# A minibinder against the ribosomal silencing factor RsfS

The starting design is a 69-residue minibinder that lays its second and third helices against RsfS, a ribosomal silencing factor from Pseudomonadota. All structures and binding outcomes here are computed; none is measured.

Target: MNTDQITAAVVEAIEDIKGQDIVVLDVSAQSSLFERMVIASADSTRQTKAIAHNVQEKLKEAGIPDQGIEGLASGEWVLLDLGSVIVHVMQPAVRQYYNLEALWSAAADQRSRRQSEA

Starting design: FFAHPEEFVRRLAGMPRVAAVKEALRRAAEIAIDGRLSPVEPDTALTEAIRIIDEGMRLKAELDRRRNQ

In silico complex, binder last:
């Protein structure tokens, strides 16, 4: 599977468990280590863990085993490493505080903002 | 900037990749948050975080090679 196929499978797996506010960031211009970040929210730490586990299982079934998972103990910010795709499942308050989308979108997502307002 | 990039690189090299990525991104985000009170641009903080992750993973690979010698 290529990065686009992995990303699509990740998004579907997040939606399966009712993940919210799913954002896909193309980070290939800034990174040699990974190409995409997928960020989603869930209201409880139980749900963030369930989403992360579903992503892990679905991608494993598709032949993409993860290279690791971080943050399961607290469930506030779970990070799943799929090689070229990094998945973030975060509680809304934690996501808002770190605001990774603004960090990355300042350079990489300017095209999308230009389309909406310029 | 990161205050002590060499120490941070070594710390990341001692972690699993997934943990190192999370820690570096957390730190870059915190620098960008603080940078709202300073001239450091979000792109600069992000670029430095990516560089530090890359260096940490290269150092980890080097340490693993020494163990195998």
């Amino acid at each position: 599977m290529n990065t686009d196929q992995i990303t699509a499978a990740v998004v579907e797996a997040i939606e399966d468990i009712k993940g919210q506010d799913i954002v896909v960031l193309d980070v290939s211009a800034q990174s040699s280590l990974f190409e995409r970040m997928v960020i989603a929210s869930a209201d409880s730490t139980r749900q963030t863990k369930a989403i992360a586990h579903n992503v892990q299982e679905k991608l494993k079934e598709a032949g993409i085993p993860d290279q690791g998972i971080e943050g399961l103990a607290s469930g506030e910010w779970v990070l799943l490493d799929l090689g070229s795709v990094i998945v973030h499942v975060m509680q809304p308050a934690v996501r808002q505080y770190y605001n990774l989308e603004a960090l990355w979108s300042a350079a990489a997502d300017q095209r999308s903002r230009r389309q909406s307002e310029a | 900037f990161f205050a002590h990039p060499e120490e941070f690189v070594r710390r990341l090299a001692g972690m699993p990749r997934v943990a190192a990525v999370k820690e570096a991104l957390r730190r870059a985000a915190e620098i960008a948050i603080d940078g709202r009170l300073s001239p450091v641009e979000p792109d600069t903080a992000l670029t430095e975080a990516i560089r530090i992750i890359d260096e940490g993973m290269r150092l980890k690979a080097e340490l693993d090679r020494r163990r195998n010698q």

Binder helix 2 crosses the target strands bearing Glu70, Trp77, Leu79 and Asp81, then reaches Tyr97 and Tyr98. Helix 3 runs from the target helix bearing Leu103 and Trp104 to the loop around Leu33. Each mutant is made from, and compared with, the working design, meaning the best so far.

## Helix 2 and the following loop

Mutant 1 changes alanine 19 to glutamine and arginine 36 to tyrosine. The originals graze target Glu70 and Asn99, respectively. Is predicted affinity enhanced?

Result: No, it is comparable. Binder Gln19 rests against target Glu70, while Tyr36 finds no lasting contact. Both positions seem peripheral.

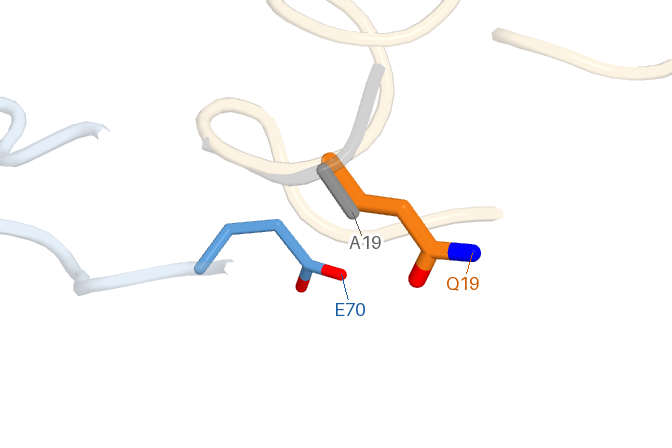
Alanine 19 to glutamine beside target Glu70, with the old side chain gray, the new one orange and the target blue. Each close-up shows one of several predicted models, with close polar atoms joined by dashes; some don't hold up in repeat predictions, and the text doesn't count them.

## Across both binding helices

Mutant 2 changes lysine 22 to phenylalanine and aspartate 43 to glycine. The lysine lies against target Glu70, Trp77 and Leu79 and hydrogen-bonds to the Trp77 backbone; the aspartate meets Ala107. Is this mutant predicted to outperform the working design?

Result: No, it is on par. Binder Phe22 keeps the same neighbors without the hydrogen bond, and Gly43 skims the target helix. Contacts elsewhere come and go, perhaps canceling out.

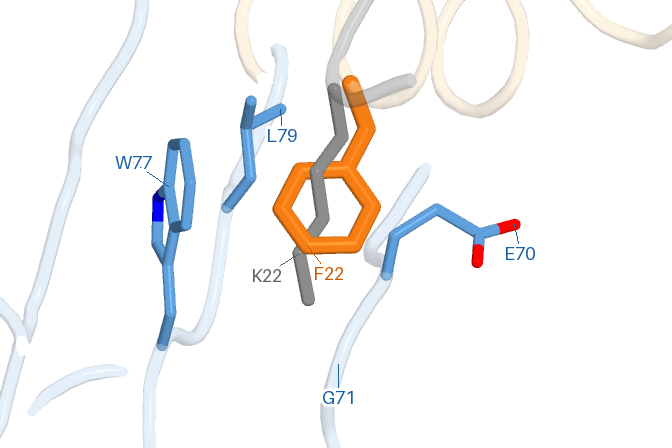
Lysine 22 to phenylalanine among target Glu70, Trp77 and Leu79.

Mutant 3 changes valine 40 to aspartate and isoleucine 53 to leucine. The valine has no stable partner; the isoleucine touches target Leu33. Do these replacements improve predicted binding?

Result: Yes, and both are carried forward. Binder Leu53 still touches target Leu33 and Asp40 has no stable partner, so the contacts do not explain the gain.

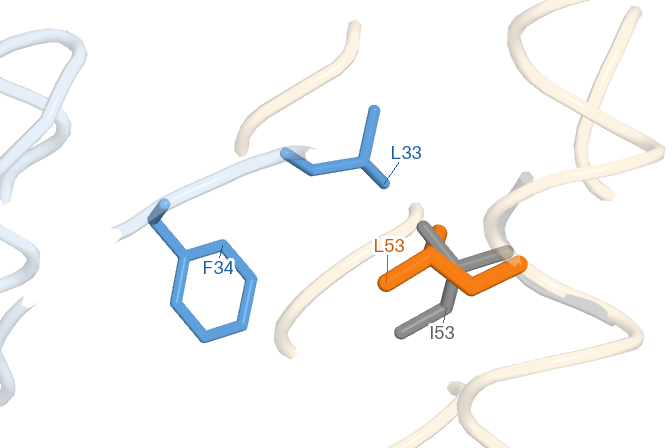
Isoleucine 53 to leucine beside target Leu33 and Phe34.

Mutant 4 changes lysine 22 to tryptophan and leucine 25 to tryptophan. The lysine sits against target Glu70, Trp77 and Leu79, the leucine against Trp104. Does the modelled hold change?

Result: Yes, it weakens greatly, and no reliable bound arrangement emerges. Two bulky rings one helical turn apart may overcrowd the interface.

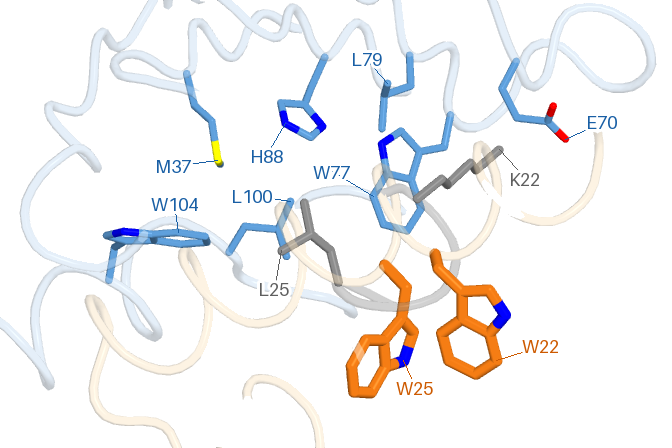
Lysine 22 and leucine 25 to tryptophan, overlaid on the earlier pose near target Trp77 and Trp104.

Mutant 5 changes alanine 28 to lysine and arginine 58 to tryptophan. The alanine brushes target Leu103; the arginine has no lasting contact. Is computed affinity enhanced?

Result: No, it is diminished. Binder Lys28 lies against target Leu103, while Trp58 stays unengaged. A charge beside that hydrophobic residue may be costly, but the contacts leave the cause unclear.

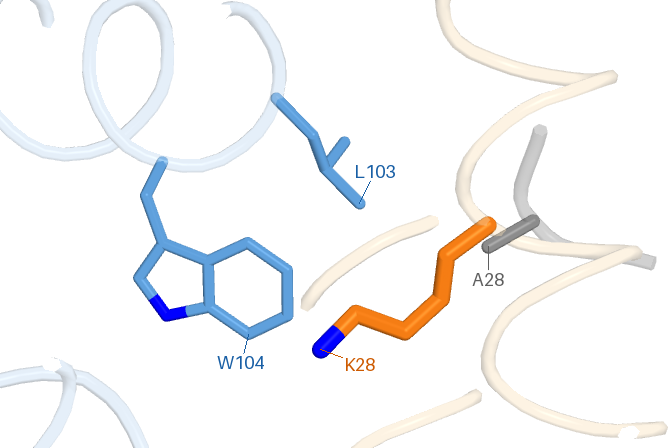
Alanine 28 to lysine near target Leu103 and Trp104.

Mutant 6 changes valine 21 to methionine and alanine 28 to arginine. The valine rests on target Phe34, and the alanine grazes Leu103. Is this mutant expected to outperform the working design?

Result: No, it falls far short, with no dependable placement. Methionine may be too long, or position 28 may disfavor large, positive side chains.

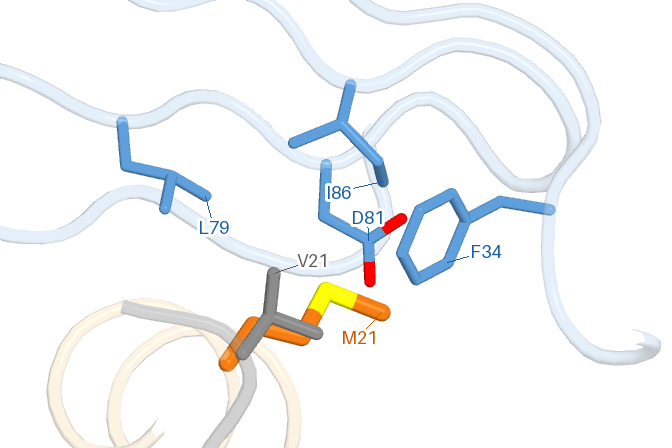
Valine 21 to methionine near target Phe34, Leu79 and Ile86.

Mutant 7 changes arginine 17 to methionine and valine 18 to serine. The arginine forms a salt bridge with target Asp81 and hydrogen-bonds to the Leu33 and Gly83 backbones. The valine covers target Gly68 through Glu70, Leu79 and Asp81. Does predicted binding improve?

Result: No, it worsens. Binder Met17 loses steady contact, while Ser18 covers less surface but hydrogen-bonds to target Glu70. Losing the arginine's polar network is a plausible cause, though neither replacement is isolated.

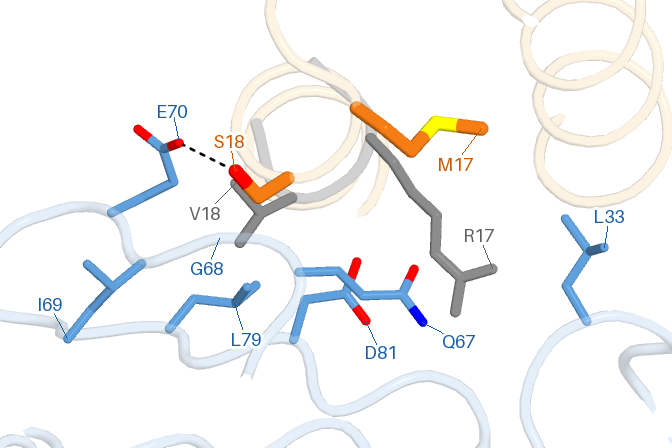
Arginine 17 to methionine and valine 18 to serine near target Leu33, Glu70 and Asp81.

Mutant 8 changes lysine 22 to tyrosine and arginine 36 to serine. The lysine meets target Glu70, Trp77 and Leu79; the arginine just reaches Asn99. Does the modelled hold change?

Result: Yes, it drops sharply, leaving the binder's placement uncertain. Ring size alone seems an inadequate explanation, since phenylalanine 22 is tolerated in mutant 2.

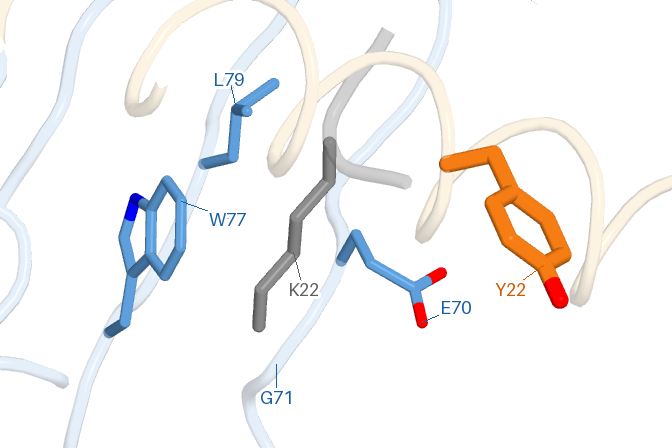
Lysine 22 to tyrosine, overlaid on the earlier pose near target Glu70, Trp77 and Leu79.

Mutant 9 changes alanine 29 to tyrosine and aspartate 43 to threonine. The originals touch target Tyr98 and Ala107, respectively. Is predicted affinity enhanced?

Result: No, it is diminished. Binder Tyr29 contacts target Tyr97 and Tyr98 and hydrogen-bonds to the Tyr97 backbone; Thr43 meets target Ala106. However, binder Ile33 loses target Tyr97, suggesting that the new ring displaces existing packing.

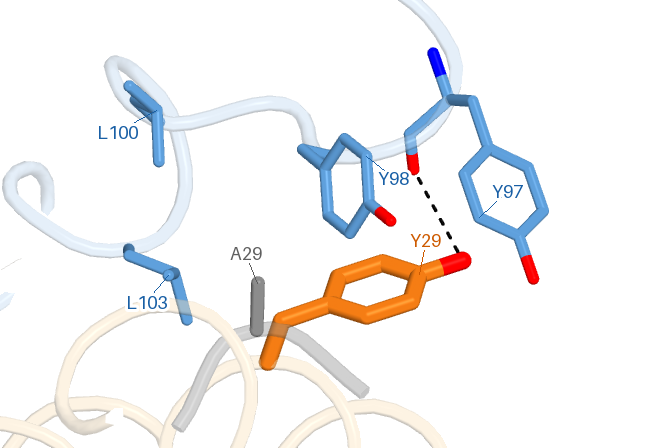
Alanine 29 to tyrosine beside target Tyr97 and Tyr98.

Mutant 10 changes arginine 17 to glutamine and lysine 22 to asparagine. The arginine pairs with target Asp81, and the lysine bonds to the Trp77 backbone. Is this mutant predicted to outperform the working design?

Result: No, it underperforms badly. Binder Gln17 only grazes target Gln67 and Asp81, and Asn22 keeps target Glu70 and Leu79 but loses Trp77. These neutral side chains probably lack the reach and charge this acidic patch favors.

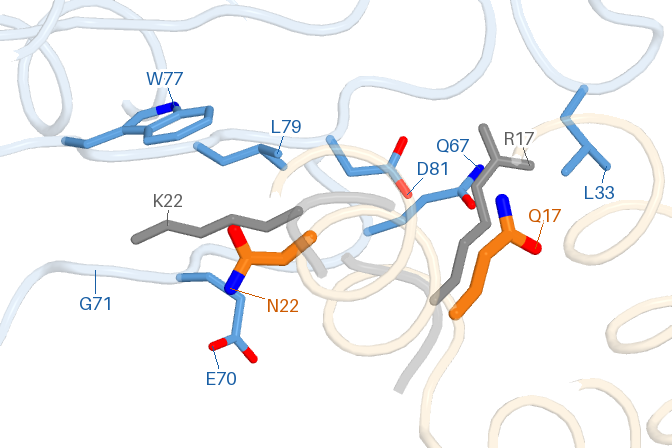
Arginine 17 to glutamine and lysine 22 to asparagine near target Glu70, Trp77 and Asp81.

## The target's tyrosine pair and Leu33 loop

Mutant 11 changes glutamate 30 to phenylalanine and leucine 53 to aspartate. The glutamate lies against target Tyr98, the leucine against Leu33. Does computed binding improve?

Result: No, it becomes much worse, and no trustworthy complex emerges. Burying a carboxylate against hydrophobic target Leu33 is probably costly, although the phenylalanine may contribute.

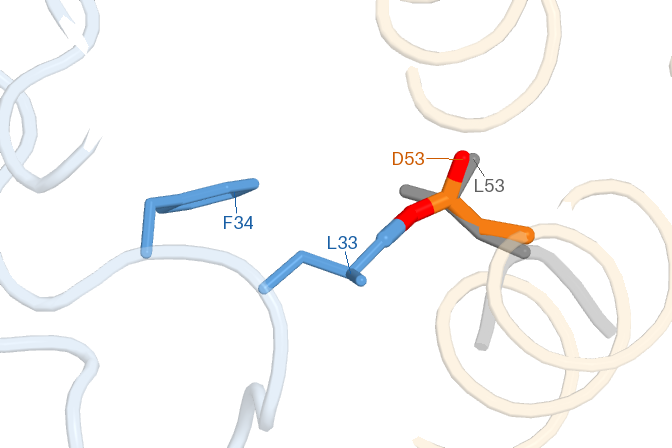
Leucine 53 to aspartate beside target Leu33 and Phe34.

Mutant 12 changes glutamate 30 to aspartate and leucine 53 to glycine, at those same contacts with target Tyr98 and Leu33. Does the modelled hold change?

Result: Yes, it loosens. Binder Asp30 scarcely reaches target Tyr98, and Gly53 has no stable partner. Shortening both side chains probably sacrifices useful packing, and glycine may also destabilize the helix.

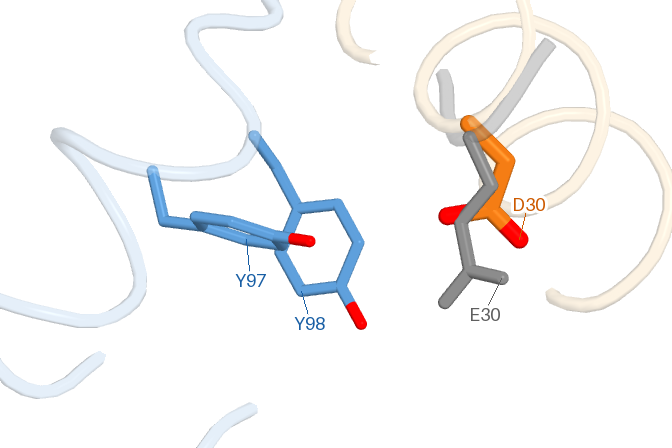
Glutamate 30 to aspartate beside target Tyr97 and Tyr98.

## The start of helix 3 and the face of helix 2

Mutant 13 changes proline 42 to glutamine and aspartate 43 to glycine. The proline brushes target Leu103, and the aspartate rests on Ala107. Is predicted affinity enhanced?

Result: Yes, greatly, and this becomes the working design. Binder Gln42 settles against target Leu103, while Gly43 makes only light contact. Binder Asp40 gains a salt bridge to target Arg113, and the backbones of binder Asp40 and Thr44 hydrogen-bond to target Gln110. The pair may let helix 3 seat more closely; glycine 43 brings no net gain in mutant 2, so context appears to matter.

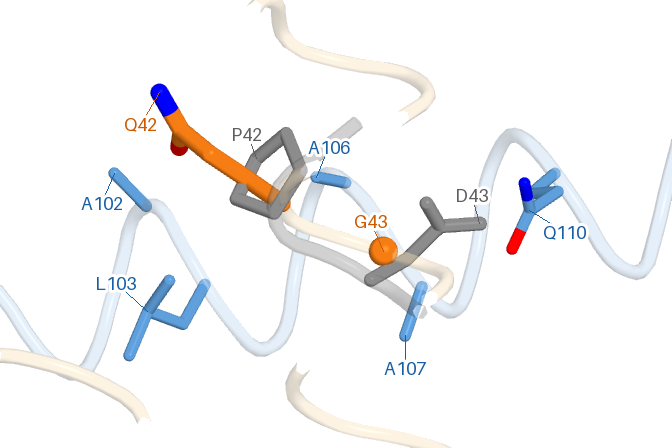
Proline 42 to glutamine and aspartate 43 to glycine near target Leu103, Ala107 and Gln110.

Mutant 14 changes arginine 26 to leucine and aspartate 40 to phenylalanine. The arginine lies against target Trp77 and Tyr98; the aspartate engages Gln110 and Arg113. Is this mutant expected to outperform the working design?

Result: No, it underperforms. Binder Leu26 keeps both aromatic neighbors, and Phe40 keeps target Gln110 without the salt bridge. The target's rings may prefer arginine's positive charge, or phenylalanine may suit its polar surroundings poorly.

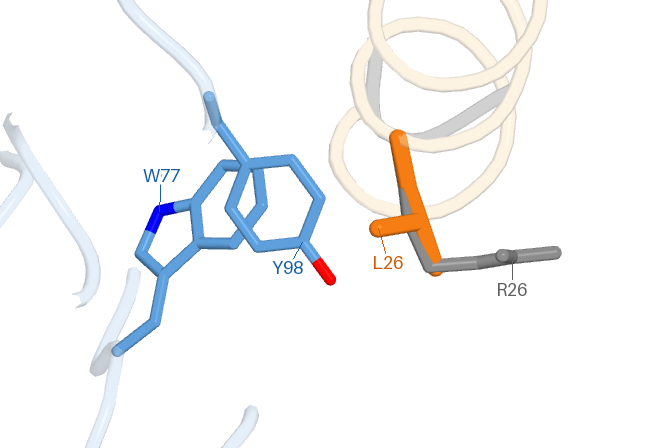
Arginine 26 to leucine beside target Trp77 and Tyr98.

Mutant 15 changes arginine 17 to asparagine and alanine 29 to threonine. The arginine bonds to target Asp81, Leu33 and Gly83; the alanine touches Tyr98. Does predicted binding improve?

Result: No, it is far worse, with no reliable bound structure. This fits a need for arginine at 17, though branched threonine may also strain helix 2.

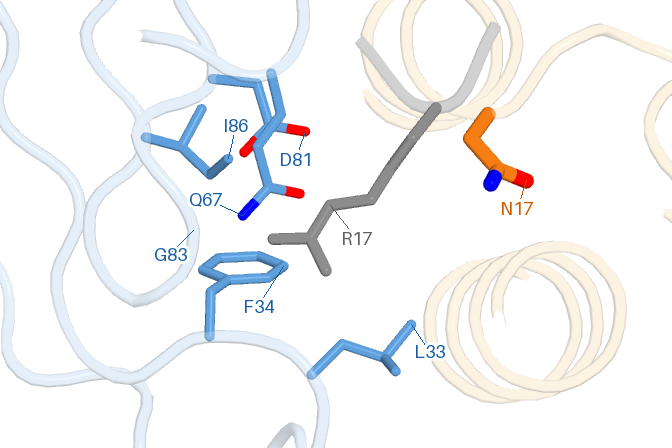
Arginine 17 to asparagine near target Leu33, Asp81 and Gly83.

Mutant 16 changes leucine 25 to asparagine and aspartate 40 to glutamate. The leucine touches target Met37 and Trp104; the aspartate engages Gln110 and Arg113. Does the modelled hold change?

Result: Not really. Binder Asn25 meets target Trp77 and hydrogen-bonds to Trp104. Binder Glu40 keeps the backbone bond to target Gln110 but lacks the salt bridge, which therefore seems dispensable here.

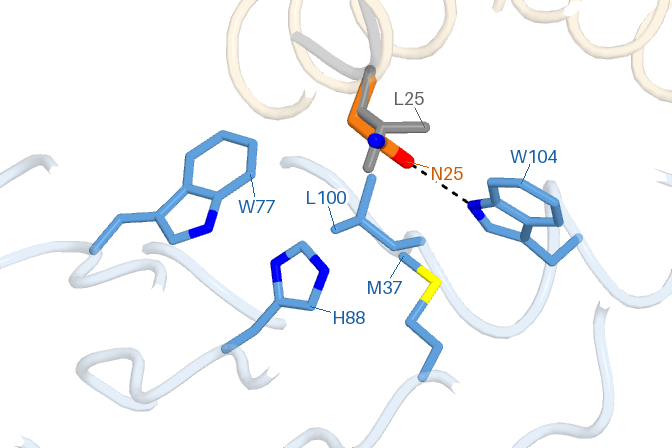
Leucine 25 to asparagine among target Met37, Trp77 and Trp104.

Mutant 17 changes aspartate 40 to tyrosine and glutamine 42 to arginine. The aspartate bonds to target Gln110 and Arg113, and the glutamine touches Leu103. Is computed affinity enhanced?

Result: No, it is diminished. Binder Tyr40 retains target Gln110 without the salt bridge, and Arg42 retains target Leu103. Removing a negative charge and adding a positive one near target Arg113 may be unfavorable.

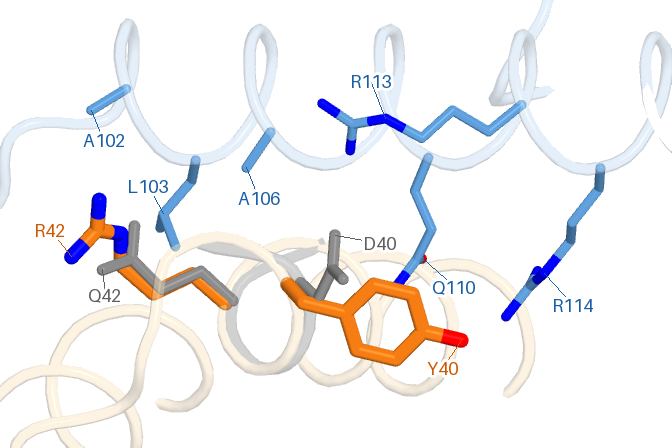
Aspartate 40 to tyrosine and glutamine 42 to arginine near target Leu103, Gln110 and Arg113.

Mutant 18 changes valine 18 to serine and glycine 43 to alanine. The valine covers target Gly68 through Glu70, Leu79 and Asp81; the glycine skims Ala106, Ala107 and Gln110. Is this mutant predicted to outperform the working design?

Result: Yes, and both replacements are kept. Binder Ser18 and the Ala19 backbone hydrogen-bond to target Glu70. Binder Ala43 fits against the residues glycine only skims, although Thr44 loses its bonds to target Gln110. Either replacement could drive the gain, and serine's presence here suggests that mutant 7 suffers mainly from losing its arginine.

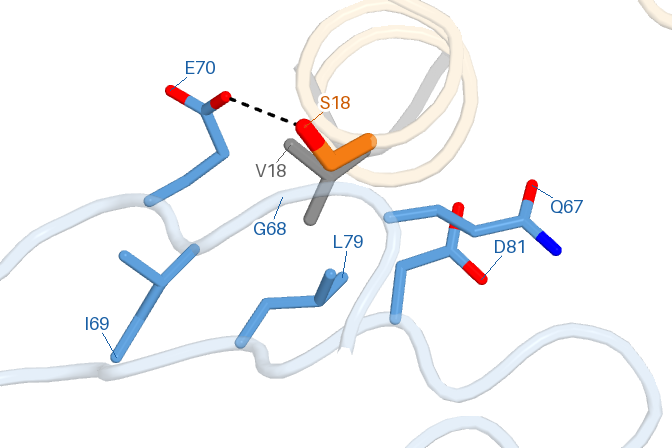
Valine 18 to serine near target Gly68, Glu70 and Leu79.

## The whole interface

Mutant 18 is the best design overall, with a confidently modelled interface and far better predicted binding than the start. It carries the new residues Ser18, Asp40, Gln42, Ala43 and Leu53.

Final design: FFAHPEEFVRRLAGMPRSAAVKEALRRAAEIAIDGRLSPDEQATALTEAIRILDEGMRLKAELDRRRNQ

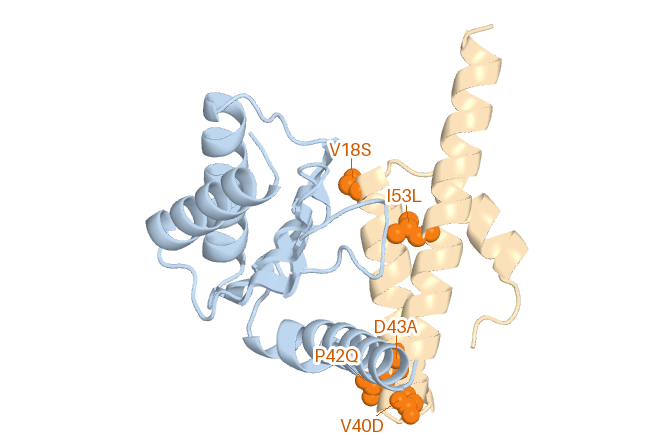
The final complex, with the target pale blue, the binder pale orange and side chains that differ from the start as orange spheres.

On helix 2, the predictions favor Arg17 reaching target Asp81 and the nearby backbone; every mutant lacking it fares worse, though each carries a second replacement. Binder Ser18 offers a hydrogen bond to target Glu70. The long side chains of binder Lys22, Arg26 and Glu30 suit the target's aromatic surface, with compact Val21 and Ala29 alongside. Position 25 appears to accept leucine or asparagine.

On helix 3, they favor an acidic residue at 40, glutamine at 42 and a very small side chain at 43, facing the target helix. Hydrophobic binder Leu46, Ile50 and Leu53 cover target Leu103, Trp104 and Leu33.

As far as paired replacements can show, the predictions discourage tryptophans together at 22 and 25, tyrosine at 22, long positive side chains at 28, larger residues at 21 or 29, aromatics at 40, and aspartate or glycine at 53.